# An antibody Fv against an actinomycete glyoxalase

A glutamate on a loop between two helices marks one end of the binding site on this target, a glyoxalase from Actinomycetes (the sequence may be a single domain of it). The binder is an antibody Fv. All structures and binding effects described here are computed, and only experiments could confirm them.

Target sequence: MSTTRLRQITHSAATTFSSSTDLTGALIRAAIAHGEHEKRIGAEDPNWPHWYAAYMVAEQAGTELPV

Starting design: VH: EVQLVESGGGLVQPGGSLRLSCAASGFTFSNNDMNWVRQAPGKGLEWVGEIETEAFSYTTHYAESVKGRFTISRDDSKNSLYLQMNSLKTEDTAVYYCARLRPPLFGPRGLYLKHAPWGQGTTVTVSS VL: DIVMTQTPLSLSVTPGQPASISCKSSQSVDLEGELDLLNWVLQKPGQSPQRLIYEASKRSSGVPDRFSGSGSGTDFTLKISRVEAEDVGVYYCMQVLSNITFGQGTKLEIK

Here is the predicted structure of the unmutated complex.
């Protein structure tokens, strides 16, 4: 019985959403923040899907948000 | 530089027709809903209508005061917006502006938030 | 259509004094409670309109920090902390949630 696999599973926290409403709110907040990021840098960011995802993960984890 | 330049205004008799054009540059025209807004002499701003992007099947929306008489169209290959005005009335006398008023909600939106262009306007006078 | 009601319609201000303009909508202009789709637009004499504030409270590029927007849902306010001569013109609120509608405009003049 491998306890190493169980520890790896418990250390790998997934980002989850309780409803479509919860996910929609998180997407809108990420989009708002990303718009301000692009406004600050003065350039289109085609990597917006990854940026949104990083923002949403950090927001749920309570860690430093992307800027 | 983001620019919108309207043209096609002029003097026309009641019941006549006129077509306005708007040439866009400095942004991805095809990603943006586009609007016509007018301002009668000494009056406030009045929305005329909007045309959506190809992703939303170029759907159009109109103010009740112009519905059935005005038609908005666009040509994304030419970065151009059009307003066909038929059955013109004296109350249609105004400066007509082309504008990007509704930025995308998702995706690369920050440049559209940074720049909120209105054109210089083109004057339509409907008079006998 | 969402009706936008501005008060006052005319405002005469001594330079250096604050100004405040109210905008009320007939129904909420928020998206999912996360985003208020409310803009403030200024038209200076003889010029095309220019956006001052987007998303209720965010300043457009080049707009001085003496301009601030606040509010949510149906009640919005534009404040100018210290009016300057260059601020004269007509101020409009407008909503961009649905078919776009403008307030009647507030004419700002210097006393």
């Amino acid at each position: 019985m491998s306890t190493t696999r169980l520890r790896q599973i418990t250390h790998s926290a997934a980002t989850t959403f309780s409803s479509s409403t919860d996910l929609t709110g998180a997407l809108i907040r990420a989009a708002i923040a990303h718009g301000e990021h692009e406004k600050r840098i003065g350039a289109e960011d085609p990597n917006w899907p990854h940026w949104y995802a990083a923002y949403m993960v950090a927001e749920q984890a309570g860690t430093e948000l992307p800027v | 530089e983001v620019q919108l330049v309207e043209s096609g205004g002029g003097l026309v008799q009641p019941g006549g027709s006129l077509r306005l054009s708007c040439a866009a540059s400095g942004f991805t025209f095809s990603n943006n809903d586009m609007n016509w807004v007018r301002q009668a002499p000494g009056k406030g701003l009045e929305w005329v209508g909007e045309i959506e992007t190809e992703a939303f099947s170029y759907t159009t929306h109109y103010a009740e005061s112009v519905k059935g008489r005005f038609t908005i169209s666009r040509d994304d290959s030419k970065n151009s917006l059009y307003l066909q005005m038929n059955s013109l009335k004296t109350e249609d006398t105004a400066v007509y502006y082309c504008a990007r008023l509704r930025p995308p909600l998702f995706g690369p939106r920050g440049l559209y938030l940074k720049h909120a262009p209105w054109g210089q306007g083109t004057t339509v006078t409907v008079s006998s | 259509d969402i009706v936008m009601t501005q008060t006052p319609l005319s405002l005469s201000v001594t330079p250096g004094q604050p100004a405040s303009i109210s905008c009320k909508s007939s129904q909420s202009v928020d998206l999912e409670g996360e985003l208020d789709l409310l803009n403030w637009v200024l038209q200076k004499p003889g010029q095309s309109p220019q956006r001052l504030i987007y998303e209720a409270s965010k300043r457009s590029s080049g707009v001085p920090d003496r301009f601030s927007g606040s509010g949510s849902g149906t009640d919005f306010t534009l404040k100018i902390s210290r009016v300057e001569a260059e601020d004269v013109g007509v101020y409009y609120c407008m909503q961009v949630l649905s078919n776009i509608t403008f307030g009647q405009g507030t004419k700002l003049e210097i006393k």

Binder residues are marked HC (heavy chain) or LC (light chain), and unmarked residues belong to the target. Numbering is sequential along each chain.

In the starting model, HC CDR-H3 stretches from the hydrophobic group of Leu27, Ile28, Ala31 and Tyr52 to the loop glutamate, Glu44. The light chain lies along a helix, meeting Ile28, Arg29, Ile32, Glu36 and Lys39. Each step mutates the running best, beginning with this design.

## 1. LC Y54K

Framework residue LC Tyr54 hydrogen-bonds to Glu36 and Lys39 and rests against the latter. The predicted binding outlook for LC Y54K is negative.

The variant has no reliably modelled pose. Lysine could pair with Glu36, but it may repel Lys39, and it gives up the phenol group. The starting design stays.

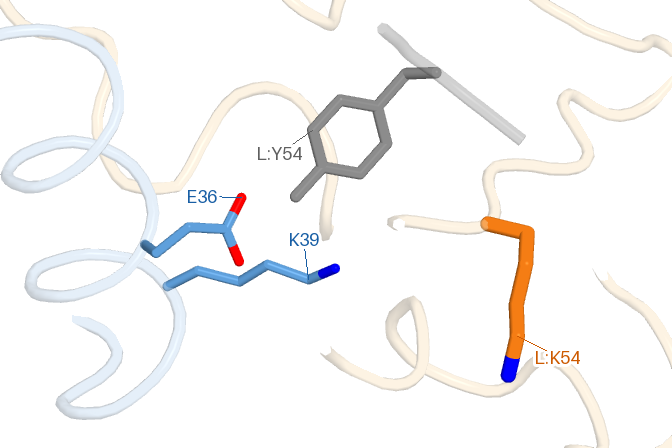
LC Y54K is laid onto the earlier design's pose, with the old side chain gray, the new one orange and target Glu36 and Lys39 blue. The close-ups each come from a single predicted structure, whose polar contacts are dashed; some don't hold up in repeat predictions, and the text doesn't count them.

## 2. HC G110Y

In CDR-H3, HC Gly110 hydrogen-bonds to Glu38 through its backbone. The complex bearing HC G110Y is predicted to be tighter than with the running best.

Tyrosine keeps that bond, lies against Glu38, Gly42, Ala43 and Glu44, and hydrogen-bonds to the Gly42 backbone. The small loop residues probably leave room for a flat ring. This apparently outweighs losses elsewhere, including the salt bridge from LC Lys58 to Glu36. The mutation is carried forward.

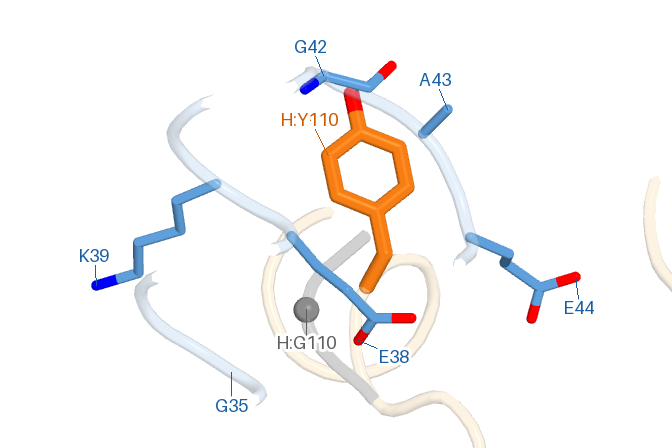
HC G110Y is shown with target Glu38, Gly42, Ala43 and Glu44.

## 3. HC L111V/LC E34R

HC Leu111 touches Glu44, while LC Glu34 in CDR-L1 contacts Ile28 and forms a salt bridge with Arg29. With HC L111V/LC E34R, the binder is computed to bind more weakly than the running best.

Valine still reaches Glu44. Arginine touches Gly25 and places a positive charge beside Arg29. Repulsion is a plausible cause, though the two mutations are not separated.

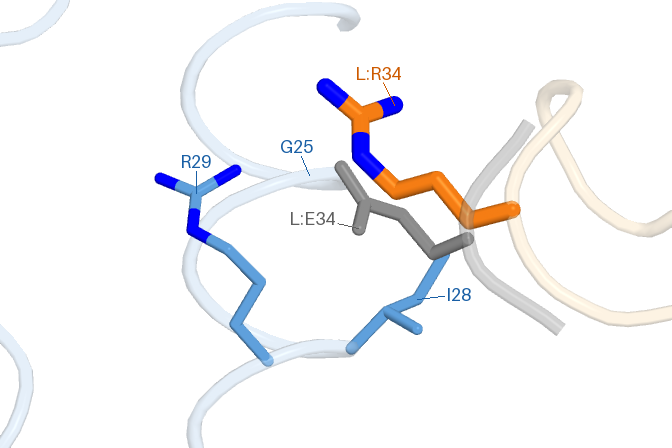
LC E34R is shown with target Gly25, Ile28 and Arg29.

## 4. HC Y110T

HC Tyr110 covers Glu38 and the loop from Gly42 to Glu44. Introduced here, HC Y110T is a large setback for predicted binding.

No dependable pose emerges. Threonine is probably too short to replace the ring, and its branched side chain may disfavor a backbone shape that glycine and tyrosine both allow.

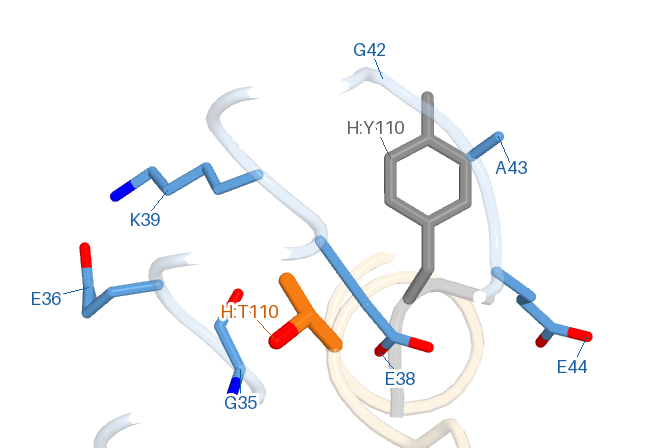
HC Y110T appears beside target Glu38, Lys39 and Gly42 to Glu44.

## 5. HC Y110P

Besides its ring contacts, HC Tyr110 has a backbone hydrogen bond to Glu38. Consider HC Y110P, which is expected to worsen binding greatly.

The binder cannot be placed with confidence. Proline lacks an amide hydrogen and restricts the backbone, so it may forfeit the Glu38 bond along with the aromatic packing.

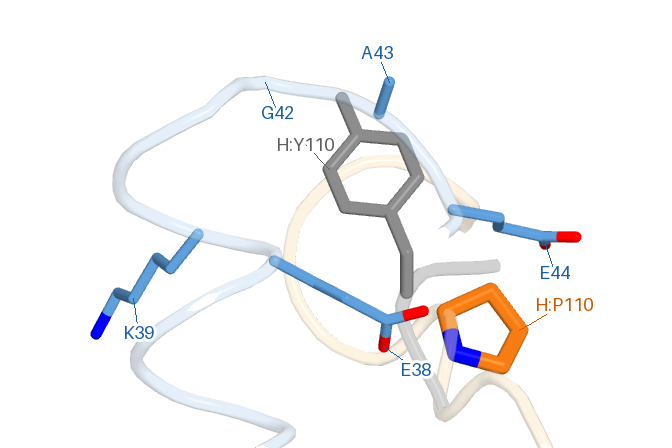
HC Y110P is drawn with target Glu38, Lys39 and Gly42 to Glu44.

## 6. HC G107I/HC L111I

The backbone of HC Gly107 hydrogen-bonds to Tyr52, and HC Leu111 leans on Glu44. The computed outlook for HC G107I/HC L111I is strongly negative.

The resulting geometry is uncertain. A bulky residue in place of glycine could distort CDR-H3 near Tyr52, but either isoleucine may be responsible.

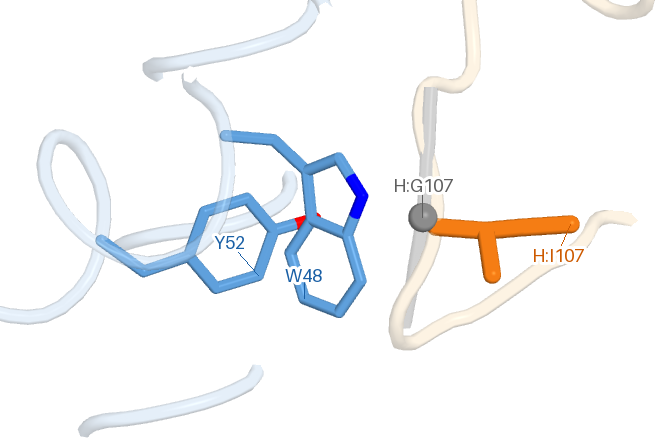
HC G107I is shown with target Trp48 and Tyr52.

## 7. HC P108L/LC E34K

HC Pro108 sits against Glu44 and Trp48, and LC Glu34 pairs with Arg29. The complex bearing HC P108L/LC E34K is predicted to be far looser than with the running best.

Without a trustworthy pose, two explanations remain open. Leucine removes a rigid ring that suits tryptophan's flat surface, and lysine reverses the charge facing Arg29, as arginine does in step 3.

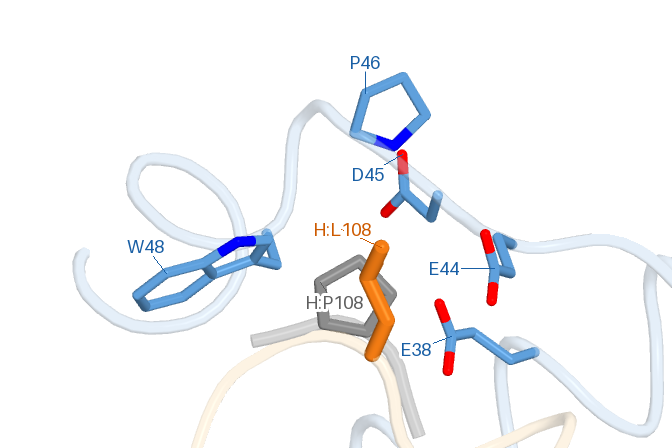
HC P108L appears with target Glu44, Pro46 and Trp48.

## 8. HC L113Y

HC Leu113 in CDR-H3 meets the helix at Gly35 and Lys39. With HC L113Y, the binder is computed to bind more strongly than the running best.

Tyrosine touches the same residues, and its ring may better cover the surface that Gly35 leaves open. Meanwhile HC Phe106 gains contact with Ile28, Ala31 and Tyr52, although HC Leu105 loses a backbone bond to Tyr52. Some benefit may therefore come from the loop resettling. The mutation joins HC G110Y in the running best.

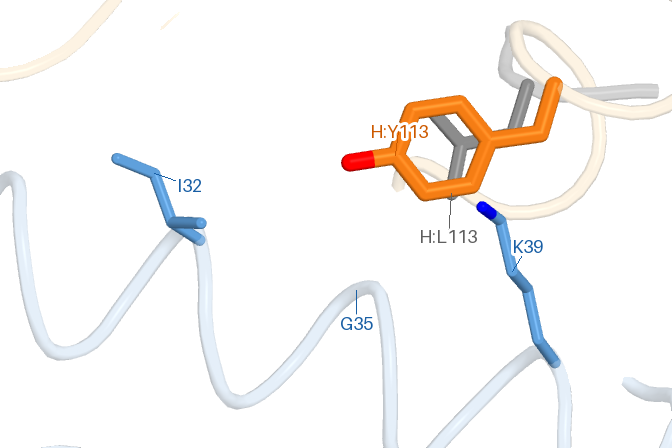
HC L113Y is shown with target Ile32, Gly35 and Lys39.

## 9. HC Y110W

HC Tyr110 now spans Glu38, Lys39 and Gly42 to Glu44. Introduced into this binder, HC Y110W is a predicted setback.

Tryptophan keeps the same partners and the backbone bond, so the contacts do not explain the loss. The larger ring may simply fit less comfortably.

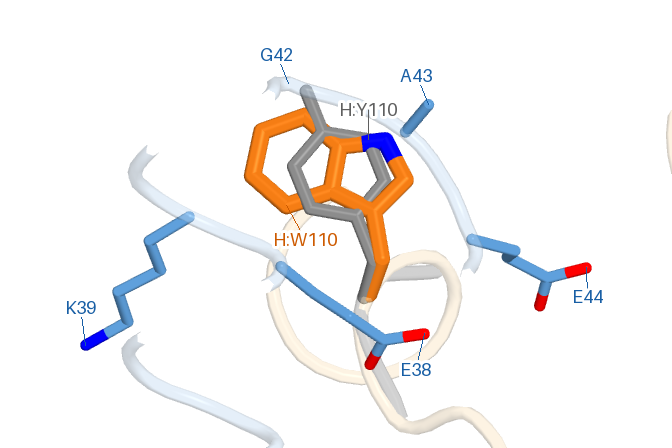
HC Y110W is drawn with target Glu38, Lys39 and Gly42 to Glu44.

## 10. HC Y110W/HC Y113G

HC Tyr110 covers the target loop, and HC Tyr113 covers Gly35 and Lys39. Consider HC Y110W/HC Y113G, which is expected to worsen binding sharply.

Tryptophan again keeps its partners, but glycine makes no lasting contact, and HC Arg109 loses touch with Gly35. The loss exceeds that of HC Y110W alone, suggesting that the HC Tyr113 side chain supports this part of the interface.

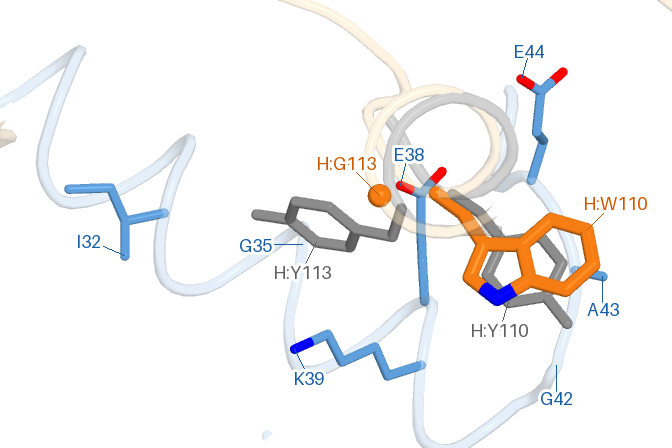
HC Y110W/HC Y113G is shown with target Gly35, Glu38, Lys39 and Glu44.

## 11. HC R109S/HC Y110T

HC Arg109 rests on Gly35 and HC Tyr110 on the target loop, and both backbones bond to Glu38. The HC R109S/HC Y110T variant is predicted to bind far less tightly than the running best.

It yields no clear pose. HC Y110T is already very costly in step 4, so little can be inferred about the serine.

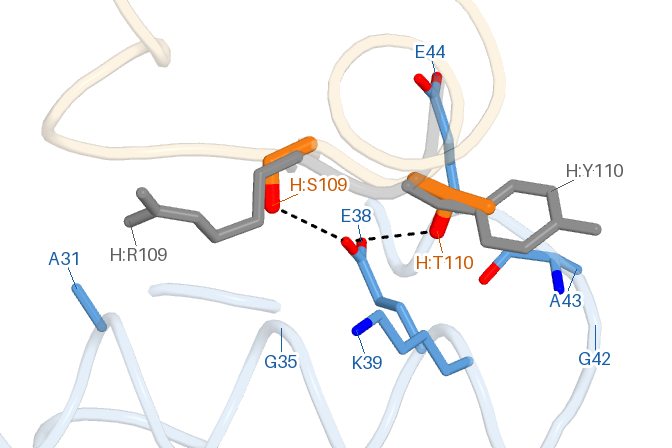
HC R109S/HC Y110T appears with target Ala31, Gly35, Glu38 and Glu44.

## 12. HC N32Y/LC L31W

HC Asn32 in CDR-H1 has no persistent target contact, while LC Leu31 in CDR-L1 touches Ile28. The predicted outlook for HC N32Y/LC L31W is neutral.

Tyrosine adds a hydrogen bond to Glu44, and tryptophan stays on Ile28. Both changes may matter little, or a gain may cancel a loss. The running best is unchanged.

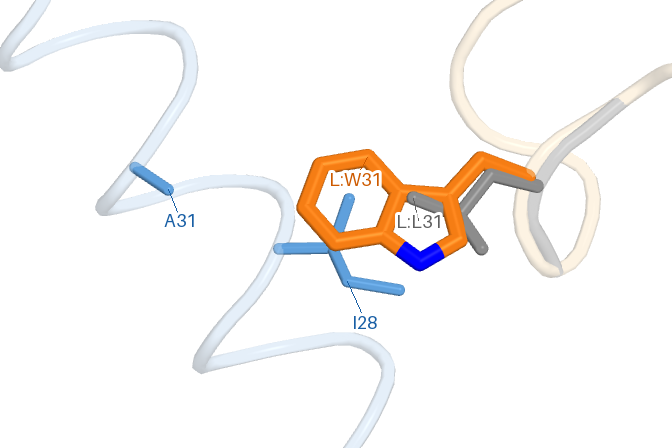
LC L31W is shown with target Ile28 and Ala31.

## 13. HC P108G/HC R109S

HC Pro108 contacts Glu44 and Trp48, and HC Arg109 contacts Gly35 and Glu38. The complex bearing HC P108G/HC R109S is expected to be much looser than with the running best.

The model settles on no reliable arrangement. Together the mutations remove packing surface and probably make CDR-H3 more flexible, raising the cost of holding its bound shape.

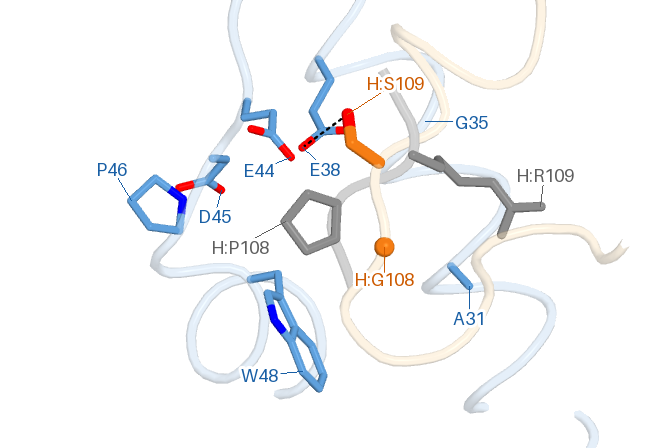
HC P108G/HC R109S is drawn with target Gly35, Glu38, Glu44 and Trp48.

## 14. HC F106Y/HC L111R

HC Phe106 nestles among Leu27, Ile28, Ala31, Trp48 and Tyr52, while HC Leu111 touches Glu44. With HC F106Y/HC L111R, the binder is computed to bind far more weakly than the running best.

Arginine forms a salt bridge with Glu44, but tyrosine retains only Leu27 and Tyr52. A hydroxyl may be poorly tolerated in this hydrophobic patch, although the arginine could also carry a cost.

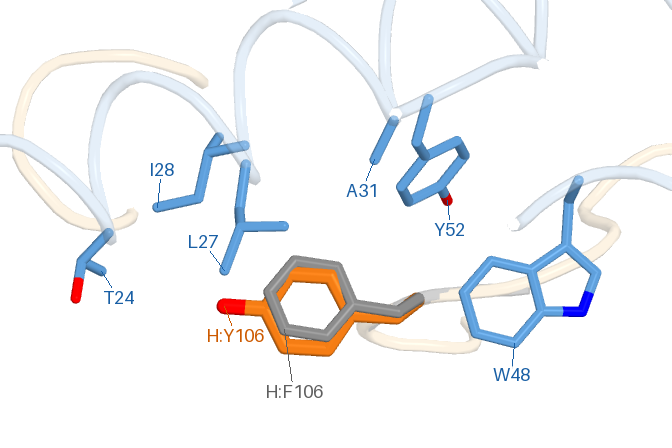
HC F106Y is shown with target Leu27, Ile28, Ala31, Trp48 and Tyr52.

## 15. LC Y54S

In the running best, LC Tyr54 hydrogen-bonds to Lys39. Introduced here, LC Y54S is a setback for modelled binding.

Serine makes no stable contact with the target. It keeps a hydroxyl, but probably on too short a side chain to stand in for tyrosine.

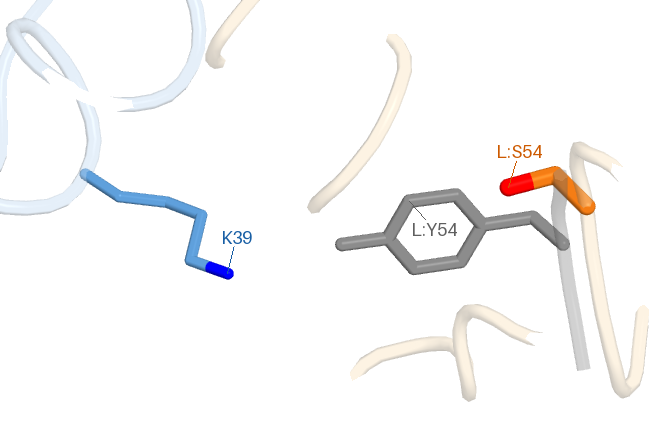
LC Y54S appears beside target Lys39.

## 16. HC N32Y/LC I100P

Neither HC Asn32 nor LC Ile100, in CDR-L3, consistently touches the target. Consider HC N32Y/LC I100P, which is predicted to improve binding.

HC Tyr32 both hydrogen-bonds to Glu44 and lies against it, and HC Thr28 and HC Asn31 now bond to it too. LC Glu34 trades Ile28 for Ile32 and loses its salt bridge with Arg29. The polar network around Glu44 plausibly explains the gain, with the proline, which makes no steady contact, perhaps acting indirectly. Since HC N32Y is also part of the neutral step 12, neither mutation can take sole credit. Both are carried forward.

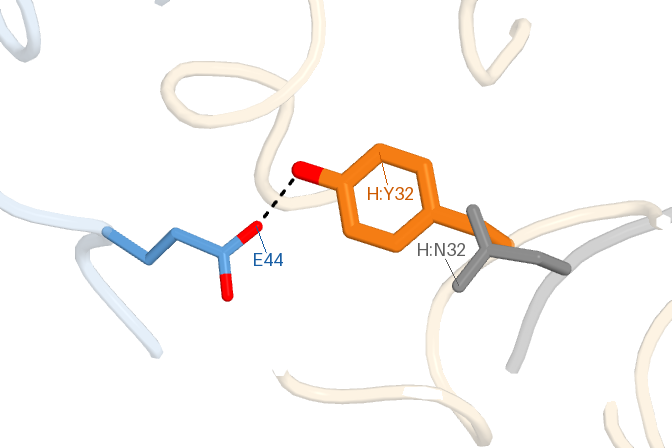
HC N32Y is shown with target Glu44.

## 17. LC Y54F

LC Tyr54 now only grazes Lys39. The LC Y54F variant is predicted to bind far less tightly than the running best.

Phenylalanine has no lasting target contact. The salt bridge from LC Glu34 to Arg29 returns, while HC Thr28 and HC Asn31 lose their bonds to Glu44 and HC Tyr32 loses its packing there. Local contacts do not account for so large an effect, but the hydroxyl may help set how the whole Fv sits.

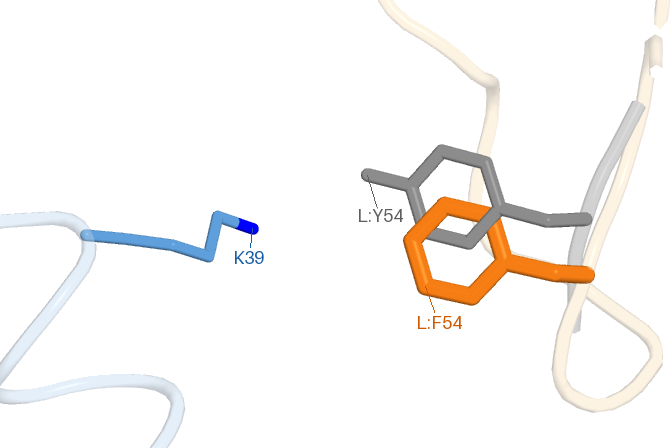
LC Y54F is drawn with target Lys39.

## What this target wants from a binder

The overall best design comes from step 16 and carries HC N32Y/HC G110Y/HC L113Y/LC I100P. It is predicted to bind far better than the starting design, with a confidently modelled interface.

Final design: VH: EVQLVESGGGLVQPGGSLRLSCAASGFTFSNYDMNWVRQAPGKGLEWVGEIETEAFSYTTHYAESVKGRFTISRDDSKNSLYLQMNSLKTEDTAVYYCARLRPPLFGPRYLYYKHAPWGQGTTVTVSS VL: DIVMTQTPLSLSVTPGQPASISCKSSQSVDLEGELDLLNWVLQKPGQSPQRLIYEASKRSSGVPDRFSGSGSGTDFTLKISRVEAEDVGVYYCMQVLSNPTFGQGTKLEIK

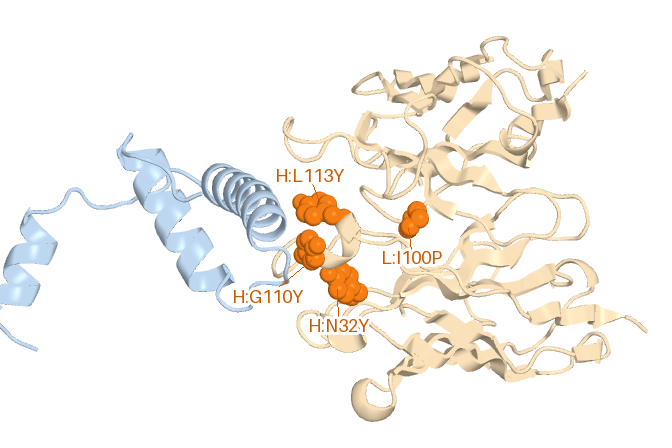
The whole final complex shows the target in pale blue and the binder in pale orange, with side chains that differ from the start as orange spheres.

The predictions favor an aromatic CDR-H3, with HC Phe106 in the hydrophobic patch, HC Tyr110 across the loop from Gly42 to Glu44, and HC Tyr113 over Gly35 and Lys39. They also favor keeping HC Gly107, HC Pro108, HC Arg109 and HC Leu111, which supply backbone bonds to Tyr52 and Glu38 and packing against Trp48 and Glu44, though these positions are tested only in paired mutations.

Around Glu44, the favored design offers neutral hydrogen-bond donors from HC Thr28, HC Asn31 and HC Tyr32, an arrangement seen in the company of LC Pro100. At LC position 54, tyrosine is preferred to lysine, serine and phenylalanine, even where its direct contact looks slight.

The predictions argue against threonine, proline or tryptophan at HC position 110 and glycine at HC position 113. Less certainly, they disfavor a positive charge facing Arg29, a hydroxyl on HC Phe106, and mutations likely to reshape the CDR-H3 backbone.